Q: What surface does the binder cover on its target, signal peptidase I?

A: A patch of strands and loops where hydrophobic side chains lie among charged ones. The structures and binding outcomes described here are computed from models, not measured.

Q: These are the starting sequences.

Target: MKNCLKTWTAMLAGAAALFAPTVLETTPLYVWNASDSVPIGLYRLRSADNLFVTELVAVQPPEPLAIFLDLNGYLPAGVPLLKRVLALPGQTVCRSGLTVSVDAIEMGEARDRDGRGRPLPKWQGCRVVGEGEFFVMNWQSVNSLDGRYFGFLPTSAVIGRAFPVWTWED

Binder: PKGMKDFSEKMQEIYREMAAAPPEERKKYLEEMKKELRKFLKENGVSKKKAKKLEKKLEKIYKNNPDFKGKPLLKFLEEVNAA

The predicted pose of the binder on its target:
């Protein structure tokens, strides 16, 4: 008789590893960033209570935005956005032409077309961030598809606060 | 770091006030920003050497950013958060 105990132990360990995520109701602990708007690599997620300006957050885009991003090849459906918080409730966000400002301080500029020459969404004017929403912008990247184009996001869309674990310099 | 939300809000508020102020009043706002920075760094156990380096960076931003654009301040706050 072959040593079935080692075979059964391996099968049980494999089965447990496959079932552990399905039984444990957890938020994602890690997310992979493949876009170049922030350093490419692996990020750890933590609770995102009490958002503050400059923190990096993982956002699950609301369904209309998720569909837009997927159809245009910007972000596959099911992949979270990794963006920085720029404005919170009580702050005023304005876009005038391509210039984006918060509380009258210029924060950066949008582009009118993406890297393939396709038009990007435009909004104009000023709006105060309301309770339950916030504004994201990766201000150090000219190519980030963020609140410059899609406006405010619901706070409920935040999955967690993101911290780099392994990132690549490009 | 502890207190980052309050610190970030205070720094942005002072920066807005400085940008709106006449040039002759701007140095008092810079000193206010330095005071808040020192308070925050002390509360988070940052060494005096590193704290002085960050203060010098803030002073450089003031000198090199006469249009009071937001990016230099945001980059600075990112660095403080990572410290």
């Amino acid at each position: 008789m072959k040593n079935c105990l080692k075979t059964w132990t391996a099968m049980l360990a494999g089965a447990a590893a496959l079932f552990a995520p399905t039984v444990l109701e957890t938020t994602p602990l890690y997310v992979w960033n493949a876009s170049d708007s922030v350093p490419i690599g692996l990020y750890r997620l933590r609770s995102a209570d009490n958002l503050f300006v400059t923190e990096l957050v993982a956002v699950q885009p609301p369904e209309p935005l998720a569909i837009f991003l997927d159809l245009n090849g910007y972000l596959p459906a099911g992949v979270p956005l990794l963006k920085r918080v720029l404005a919170l409730p009580g702050q005023t966000v304005c876009r005038s032409g391509l210039t984006v400002s918060v509380d009258a301080i210029e924060m950066g500029e949008a582009r009118d077309r993406d890297g393939r020459g396709r038009p990007l969404p435009k909004w104009q004017g000023c709006r105060v961030v309301g309770e339950g929403e916030f504004f994201v912008m990766n201000w150090q990247s000219v190519n980030s598809l963020d609140g410059r184009y899609f406006g405010f996001l619901p706070t409920s869309a935040v999955i967690g606060r993101a911290f780099p674990v392994w990132t690549w310099e490009d | 770091p502890k207190g980052m939300k309050d610190f970030s809000e205070k720094m942005q508020e002072i920066y807005r006030e400085m940008a709106a102020a006449p040039p002759e009043e701007r140095k008092k706002y810079l000193e206010e920003m330095k005071k808040e920075l020192r308070k925050f760094l002390k509360e988070n156990g940052v060494s005096k050497k590193k704290a002085k380096k960050l203060e010098k960076k803030l002073e450089k931003i003031y000198k090199n950013n006469p249009d009071f654009k937001g990016k230099p301040l945001l980059k600075f706050l990112e660095e403080v958060n990572a410290a």

How do they meet?

A: Binder helix 1 runs across target residues Phe52, Val53, Asp103 and Ile105. A loop reaches the target's Glu106, and helix 4 covers its Arg84, Leu86, Met107 and Trp139.

Q: Does K5V/A19Y hold the target more firmly than the starting design?

A: No, far less firmly, by prediction. In binder helix 1, Lys5 touches the target's Asn50 and Phe52 and hydrogen-bonds to its Leu51 backbone. Valine keeps only Phe52, its side chain being unable to donate that bond. Tyr19 merely grazes target Ala104, where alanine grazed Ile105, offering little compensation.

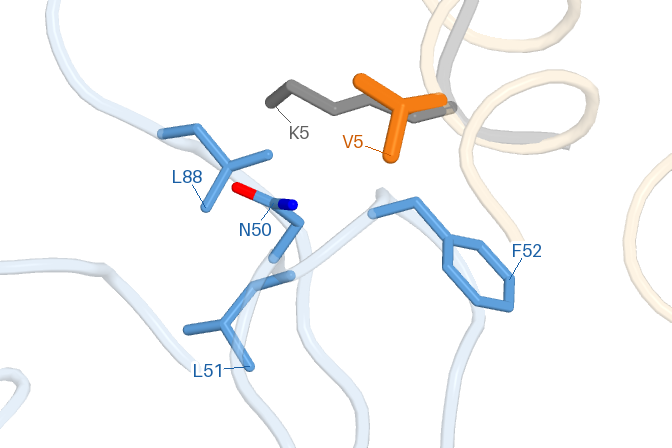
K5V near target Asn50, Leu51 and Phe52, with the old side chain gray, the new one orange and target residues blue. These views use one predicted model apiece and draw its polar contacts as dashes; only those that persist from model to model count as bonds in the text.

Q: I only have budget for variants that improve binding. Does F68L/K71L qualify?

A: It doesn't; predicted binding goes down. Loop position 68 brushes target Ile105 either way. In helix 4, Leu71 keeps the target's Trp139 but loses Met107, and binder Glu78 also leaves Trp139. Lysine's longer reach may suit this spot, though neither substitution is isolated.

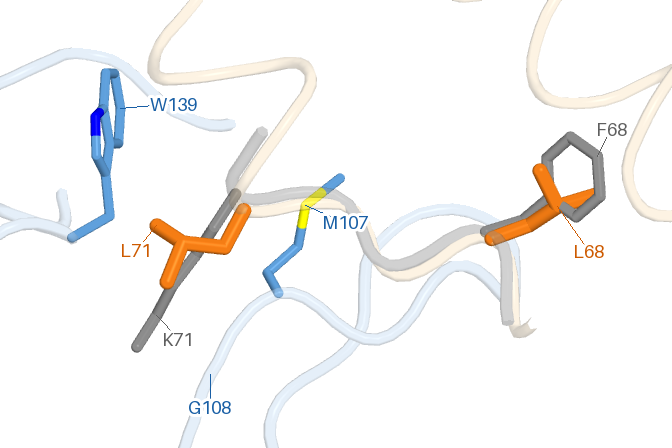
K71L and F68L, with target Met107 and Trp139.

Q: After K75M/N81D, how well does the binder bind?

A: Better than before, the models suggest. Both sit in helix 4. Met75 rests against target Gln140 as lysine did, while Asp81 keeps asparagine's contact with target Phe52 and adds a salt bridge to Arg161. That charge pairing plausibly helps, although binder Lys5 loses target Asn50. This becomes the working design.

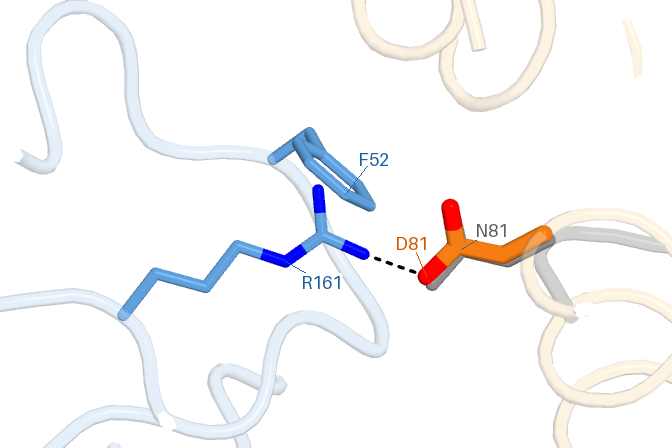
N81D beside target Phe52 and Arg161.

Q: Is the R16H/A19M/K69N/G70M version a better binder than the working design?

A: No, it is predicted to be much poorer, with no reliable placement on the target. Binder Arg16 and Lys69 form salt bridges with target Asp103 and Glu106, which mostly neutral histidine and neutral asparagine are unlikely to replace. Methionines also supplant Ala19, near target Ile105, and Gly70, whose backbone bonds to Glu106.

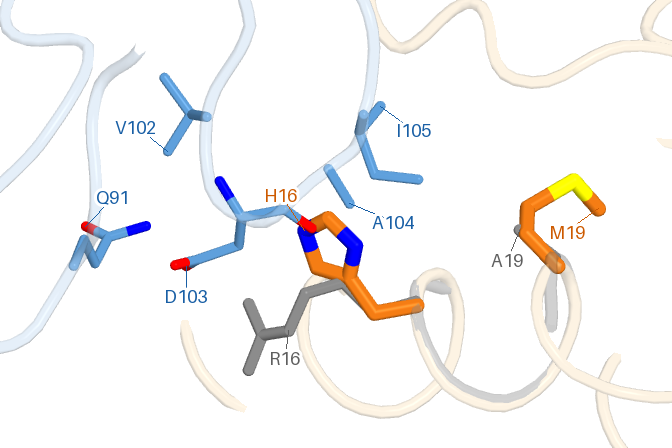
R16H and A19M laid onto the earlier pose, near target Asp103 and Ile105.

Q: K71V/M75S would impair recognition of the target. True?

A: True, predicted recognition suffers badly. Binder Lys71 and Met75 together cover target Trp139 and Gln140, and shorter side chains may not span that surface. The binder docks differently, with both replacements against target Pro28 and the Ser75 backbone bonded to target Tyr30 and Trp32.

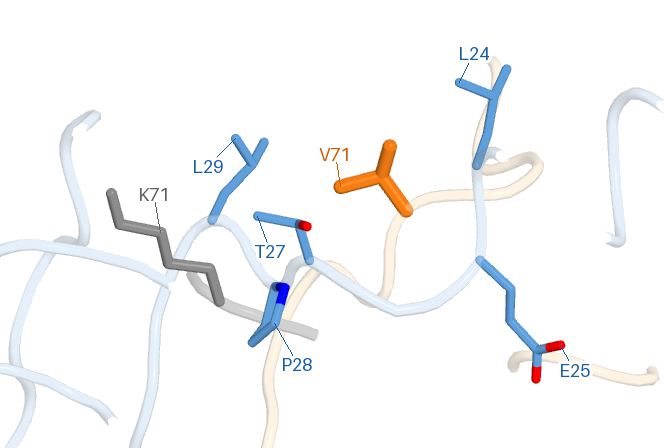
K71V near target Thr27 and Pro28, with the old binder laid onto the new pose.

Q: Does Q12A/K69N/E78K/D81Y give a firmer hold?

A: No, the expected hold is far weaker, and its geometry is uncertain. Binder Gln12, which lies against target Val53, is shortened, and the partners of target Glu106 and Arg161 lose their charges. E78K also puts a positive charge where glutamate paired with target Arg84, probably causing repulsion.

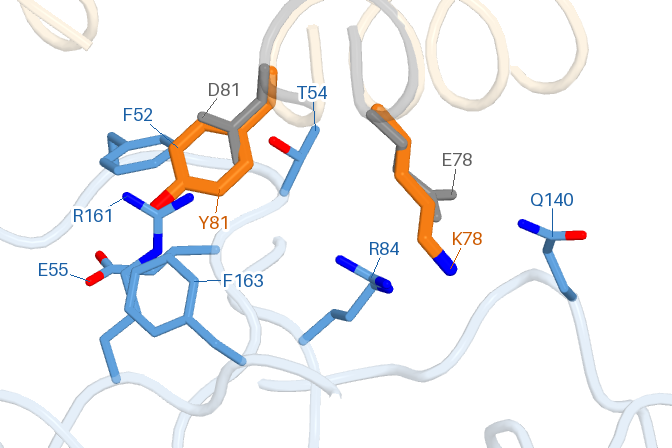
E78K and D81Y laid onto the earlier pose, near target Arg84 and Arg161.

Q: Does M4L/R16Q earn a place in my budget?

A: It doesn't; computed binding falls sharply, and no dependable complex emerges. In helix 1, branched leucine may fit target Phe52 differently from flexible Met4. Glutamine lacks the charge with which Arg16 pairs with target Asp103. Either could be responsible.

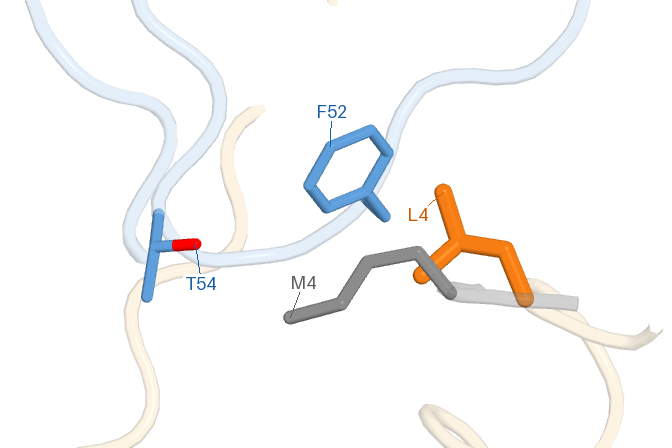
M4L laid onto the earlier pose, beside target Phe52 and Thr54.

Q: How well does the binder bind after Y15D/D81R?

A: Probably far less well, with the models unsure where it sits. Binder Tyr15 lays its ring against target Ile105, a greasy surface ill suited to aspartate. D81R turns the partner of target Arg161 into a like charge.

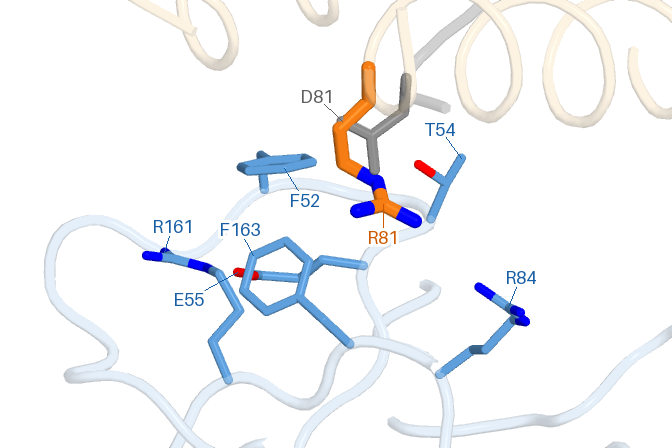
D81R near target Phe52, Arg84 and Arg161.

Q: Is the R38K/D81K version the better binder?

A: No, it is modeled as much poorer. Position 38, in helix 2, has no lasting target contact either way. Lys81 keeps target Phe52 and hydrogen-bonds to Thr54, but gives up the Arg161 salt bridge and sits near positive Arg84. Binder Ser8 also loses its bond to the target's Val53 backbone. The new hydrogen bonding apparently cannot offset the mismatched charge.

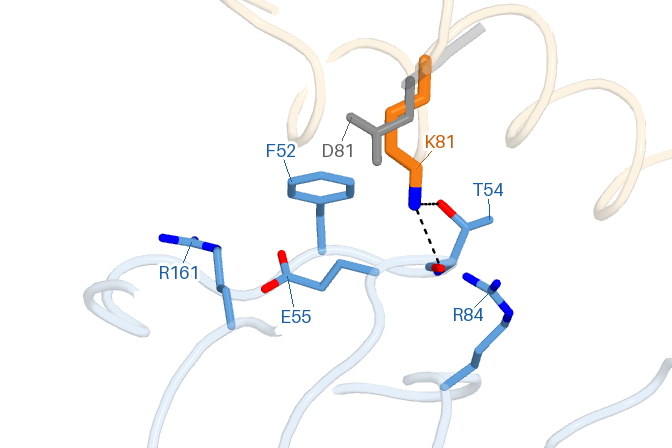
D81K among target Thr54, Arg84 and Arg161.

Q: K69Q/K71E/E78D/D81E would harm recognition. True?

A: True, the predicted harm is severe, leaving no trustworthy arrangement. Binder Lys69 loses the charge that complements target Glu106, and Lys71 reverses charge beside target Trp139 and Gln140. Positions 78 and 81 stay acidic, but altered lengths may misalign them with the target's arginines.

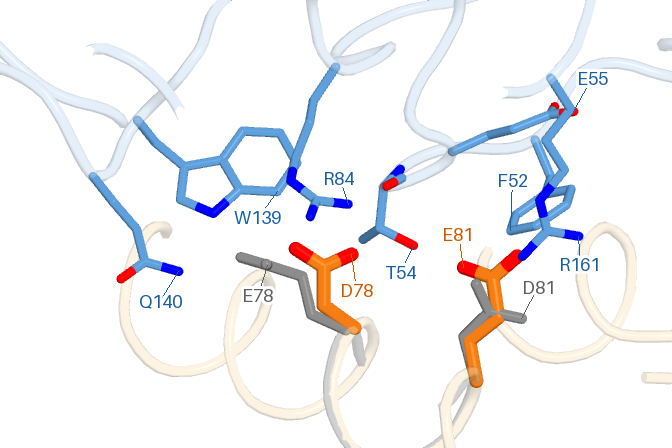
E78D and D81E laid onto the earlier pose, near target Arg84, Trp139 and Arg161.

Q: Is the target held more firmly with L74F/E78D?

A: No, less firmly in the models. Binder Leu74 nestles among target Leu86, Met107 and Trp139, while Glu78 bridges to Arg84 and hydrogen-bonds to Trp139 and Gln140. A bulkier ring and shorter acid may spoil that fit. The binder shifts, with Phe74 meeting target Tyr30 and Leu42, and Asp78 only skimming the region around target Pro76.

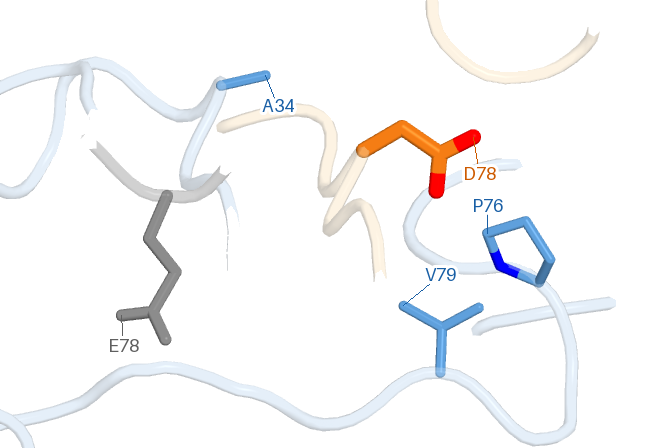
E78D near target Pro76 and Val79, with the old binder laid onto the new pose.

Q: Does D6E/F76L qualify for my budget?

A: It qualifies; predicted binding goes up. Neither position 6 in helix 1 nor position 76 in helix 4 touches the target consistently, before or after, so contacts don't explain the gain. Glutamate and leucine both favor helices, which might steady the binder. Both substitutions join the working design.

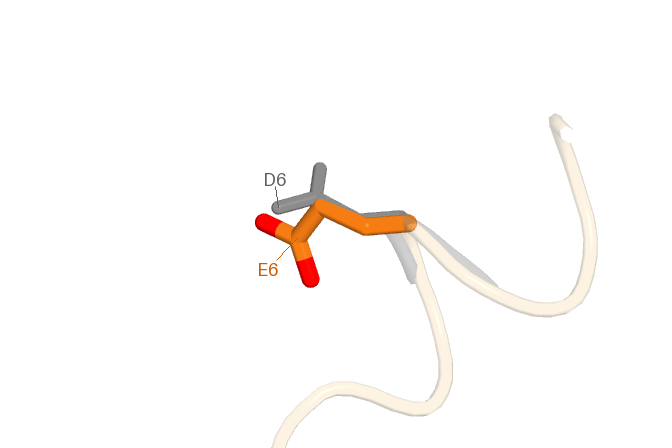
D6E, with no target residue close enough to draw.

Q: After R16Y/L74Y/E78F/D81W, how does binding compare?

A: It is probably far weaker, and the models settle on no convincing complex. Aromatic rings replace the charged partners of target Asp103, Arg84 and Arg161, while tyrosine may crowd the hydrophobic spot that binder Leu74 fills. Added bulk seems a poor exchange for matched charges.

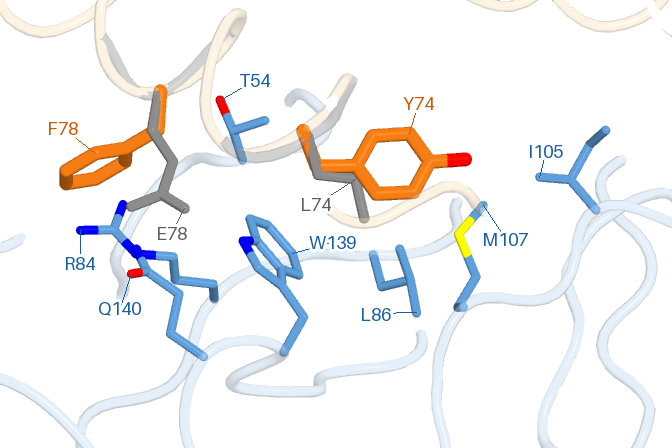
L74Y and E78F laid onto the earlier pose, near target Arg84, Leu86 and Trp139.

Q: Is the P1M/S8V/E13K/E24S version a better binder?

A: Yes, it is predicted to be better. In helix 1, Ser8 hydrogen-bonds to the target's Val53 backbone, whereas Val8 makes a nonpolar contact with that residue. Binder Lys71 picks up target Gln140, and Leu77 leaves target Thr54. Positions 1, 13 and 24 stay clear of the interface. The valine pairing may help, but it isn't isolated. All four enter the working design.

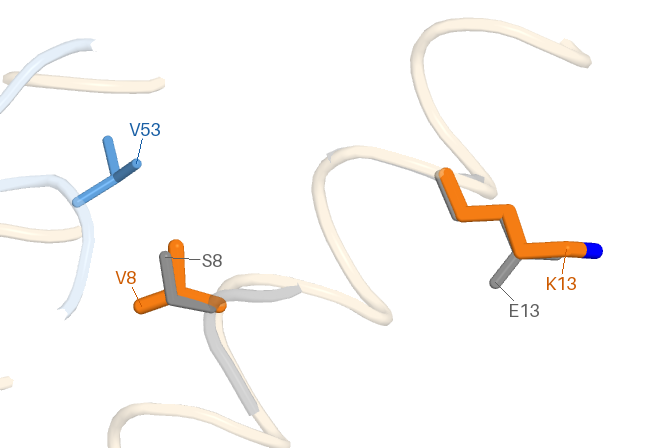
S8V and E13K, with target Val53.

Q: K5R/Y15F/E78D/D81L would impair recognition. True?

A: True, modeled recognition drops steeply, with the binder's position unresolved. Three substitutions look mild, yet they alter binder residues meeting the target's Leu51 backbone, Ile105 and Arg84. Leucine at 81 also cannot form aspartate's salt bridge to target Arg161. Their shares of the loss are unknown.

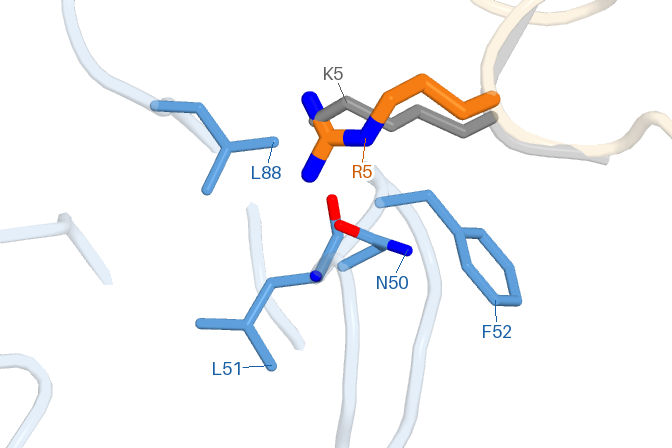
K5R laid onto the earlier pose, near target Leu51 and Phe52.

Q: Does F68K/M75R/E78M/D81F leave the target bound more firmly?

A: No, far less firmly by prediction, and without a credible docking position. The binder loses both acids facing target Arg84 and Arg161. It also gains positive charges at 68, which skirted target Ile105, and 75, which lay against Gln140. Helix 4 probably no longer complements this basic patch.

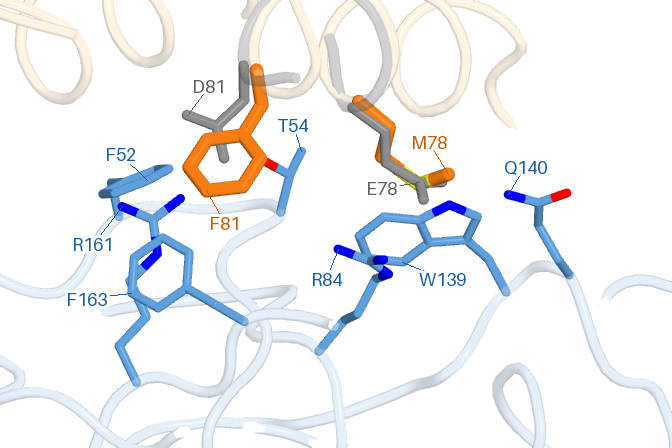
E78M and D81F laid onto the earlier pose, near target Arg84 and Arg161.

Q: Is M4T/K5M worth my budget?

A: It isn't; expected binding plunges, and the complex cannot be modeled with confidence. Binder Met4 and Lys5 both lean on target Phe52. Threonine offers less reach, and methionine, like valine earlier, has no side-chain donor for the target's Leu51 backbone.

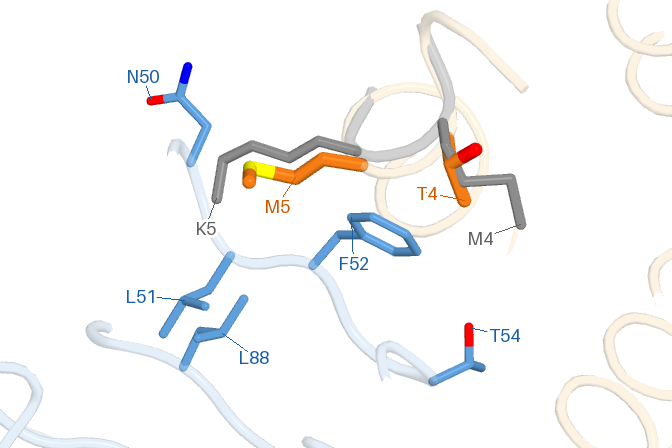
K5M and M4T laid onto the earlier pose, near target Leu51 and Phe52.

Q: Which design comes out best overall?

A: The one carrying P1M/D6E/S8V/E13K/E24S/K75M/F76L/N81D. It is predicted to bind far better than the start, with a confidently modeled interface.

Final sequence: MKGMKEFVEKMQKIYREMAAAPPSERKKYLEEMKKELRKFLKENGVSKKKAKKLEKKLEKIYKNNPDFKGKPLLMLLEEVDAA

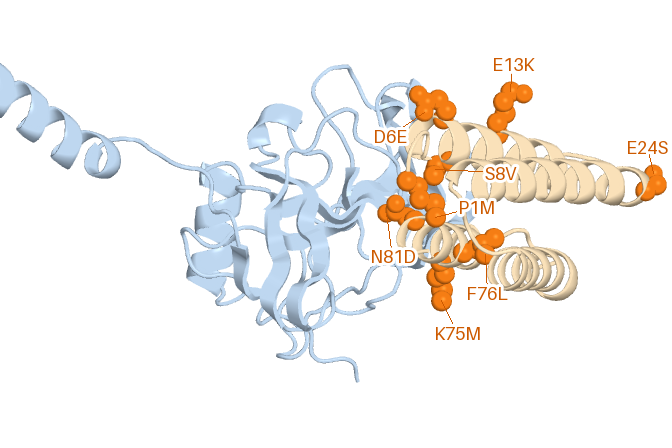
The whole final complex, with the target pale blue, the binder pale orange and side chains that differ from the start as orange spheres.

Q: What does this target want from a binder?

A: The predictions favor matched charges around hydrophobic contacts, though substitutions came in groups, so individual roles are inferred. Binder Glu78 and Asp81 supply acids for target Arg84 and Arg161, while binder Arg16 and Lys69 supply bases for target Asp103 and Glu106.

In helix 1, the favored residues are Met4 and a hydrogen-bonding Lys5 by target Phe52, Val8 and Gln12 over Val53, and aromatic Tyr15 over Ile105. In helix 4, they are Gly70 bonded to the target's Glu106 backbone, aliphatic Leu74 among its Leu86, Met107 and Trp139, and long side chains at 71 and 75 by its Gln140.

The predictions argue against positive or bulky hydrophobic residues at binder positions 78 and 81, removing the charge at 16 or 69, and shortening 5, 71 or 78.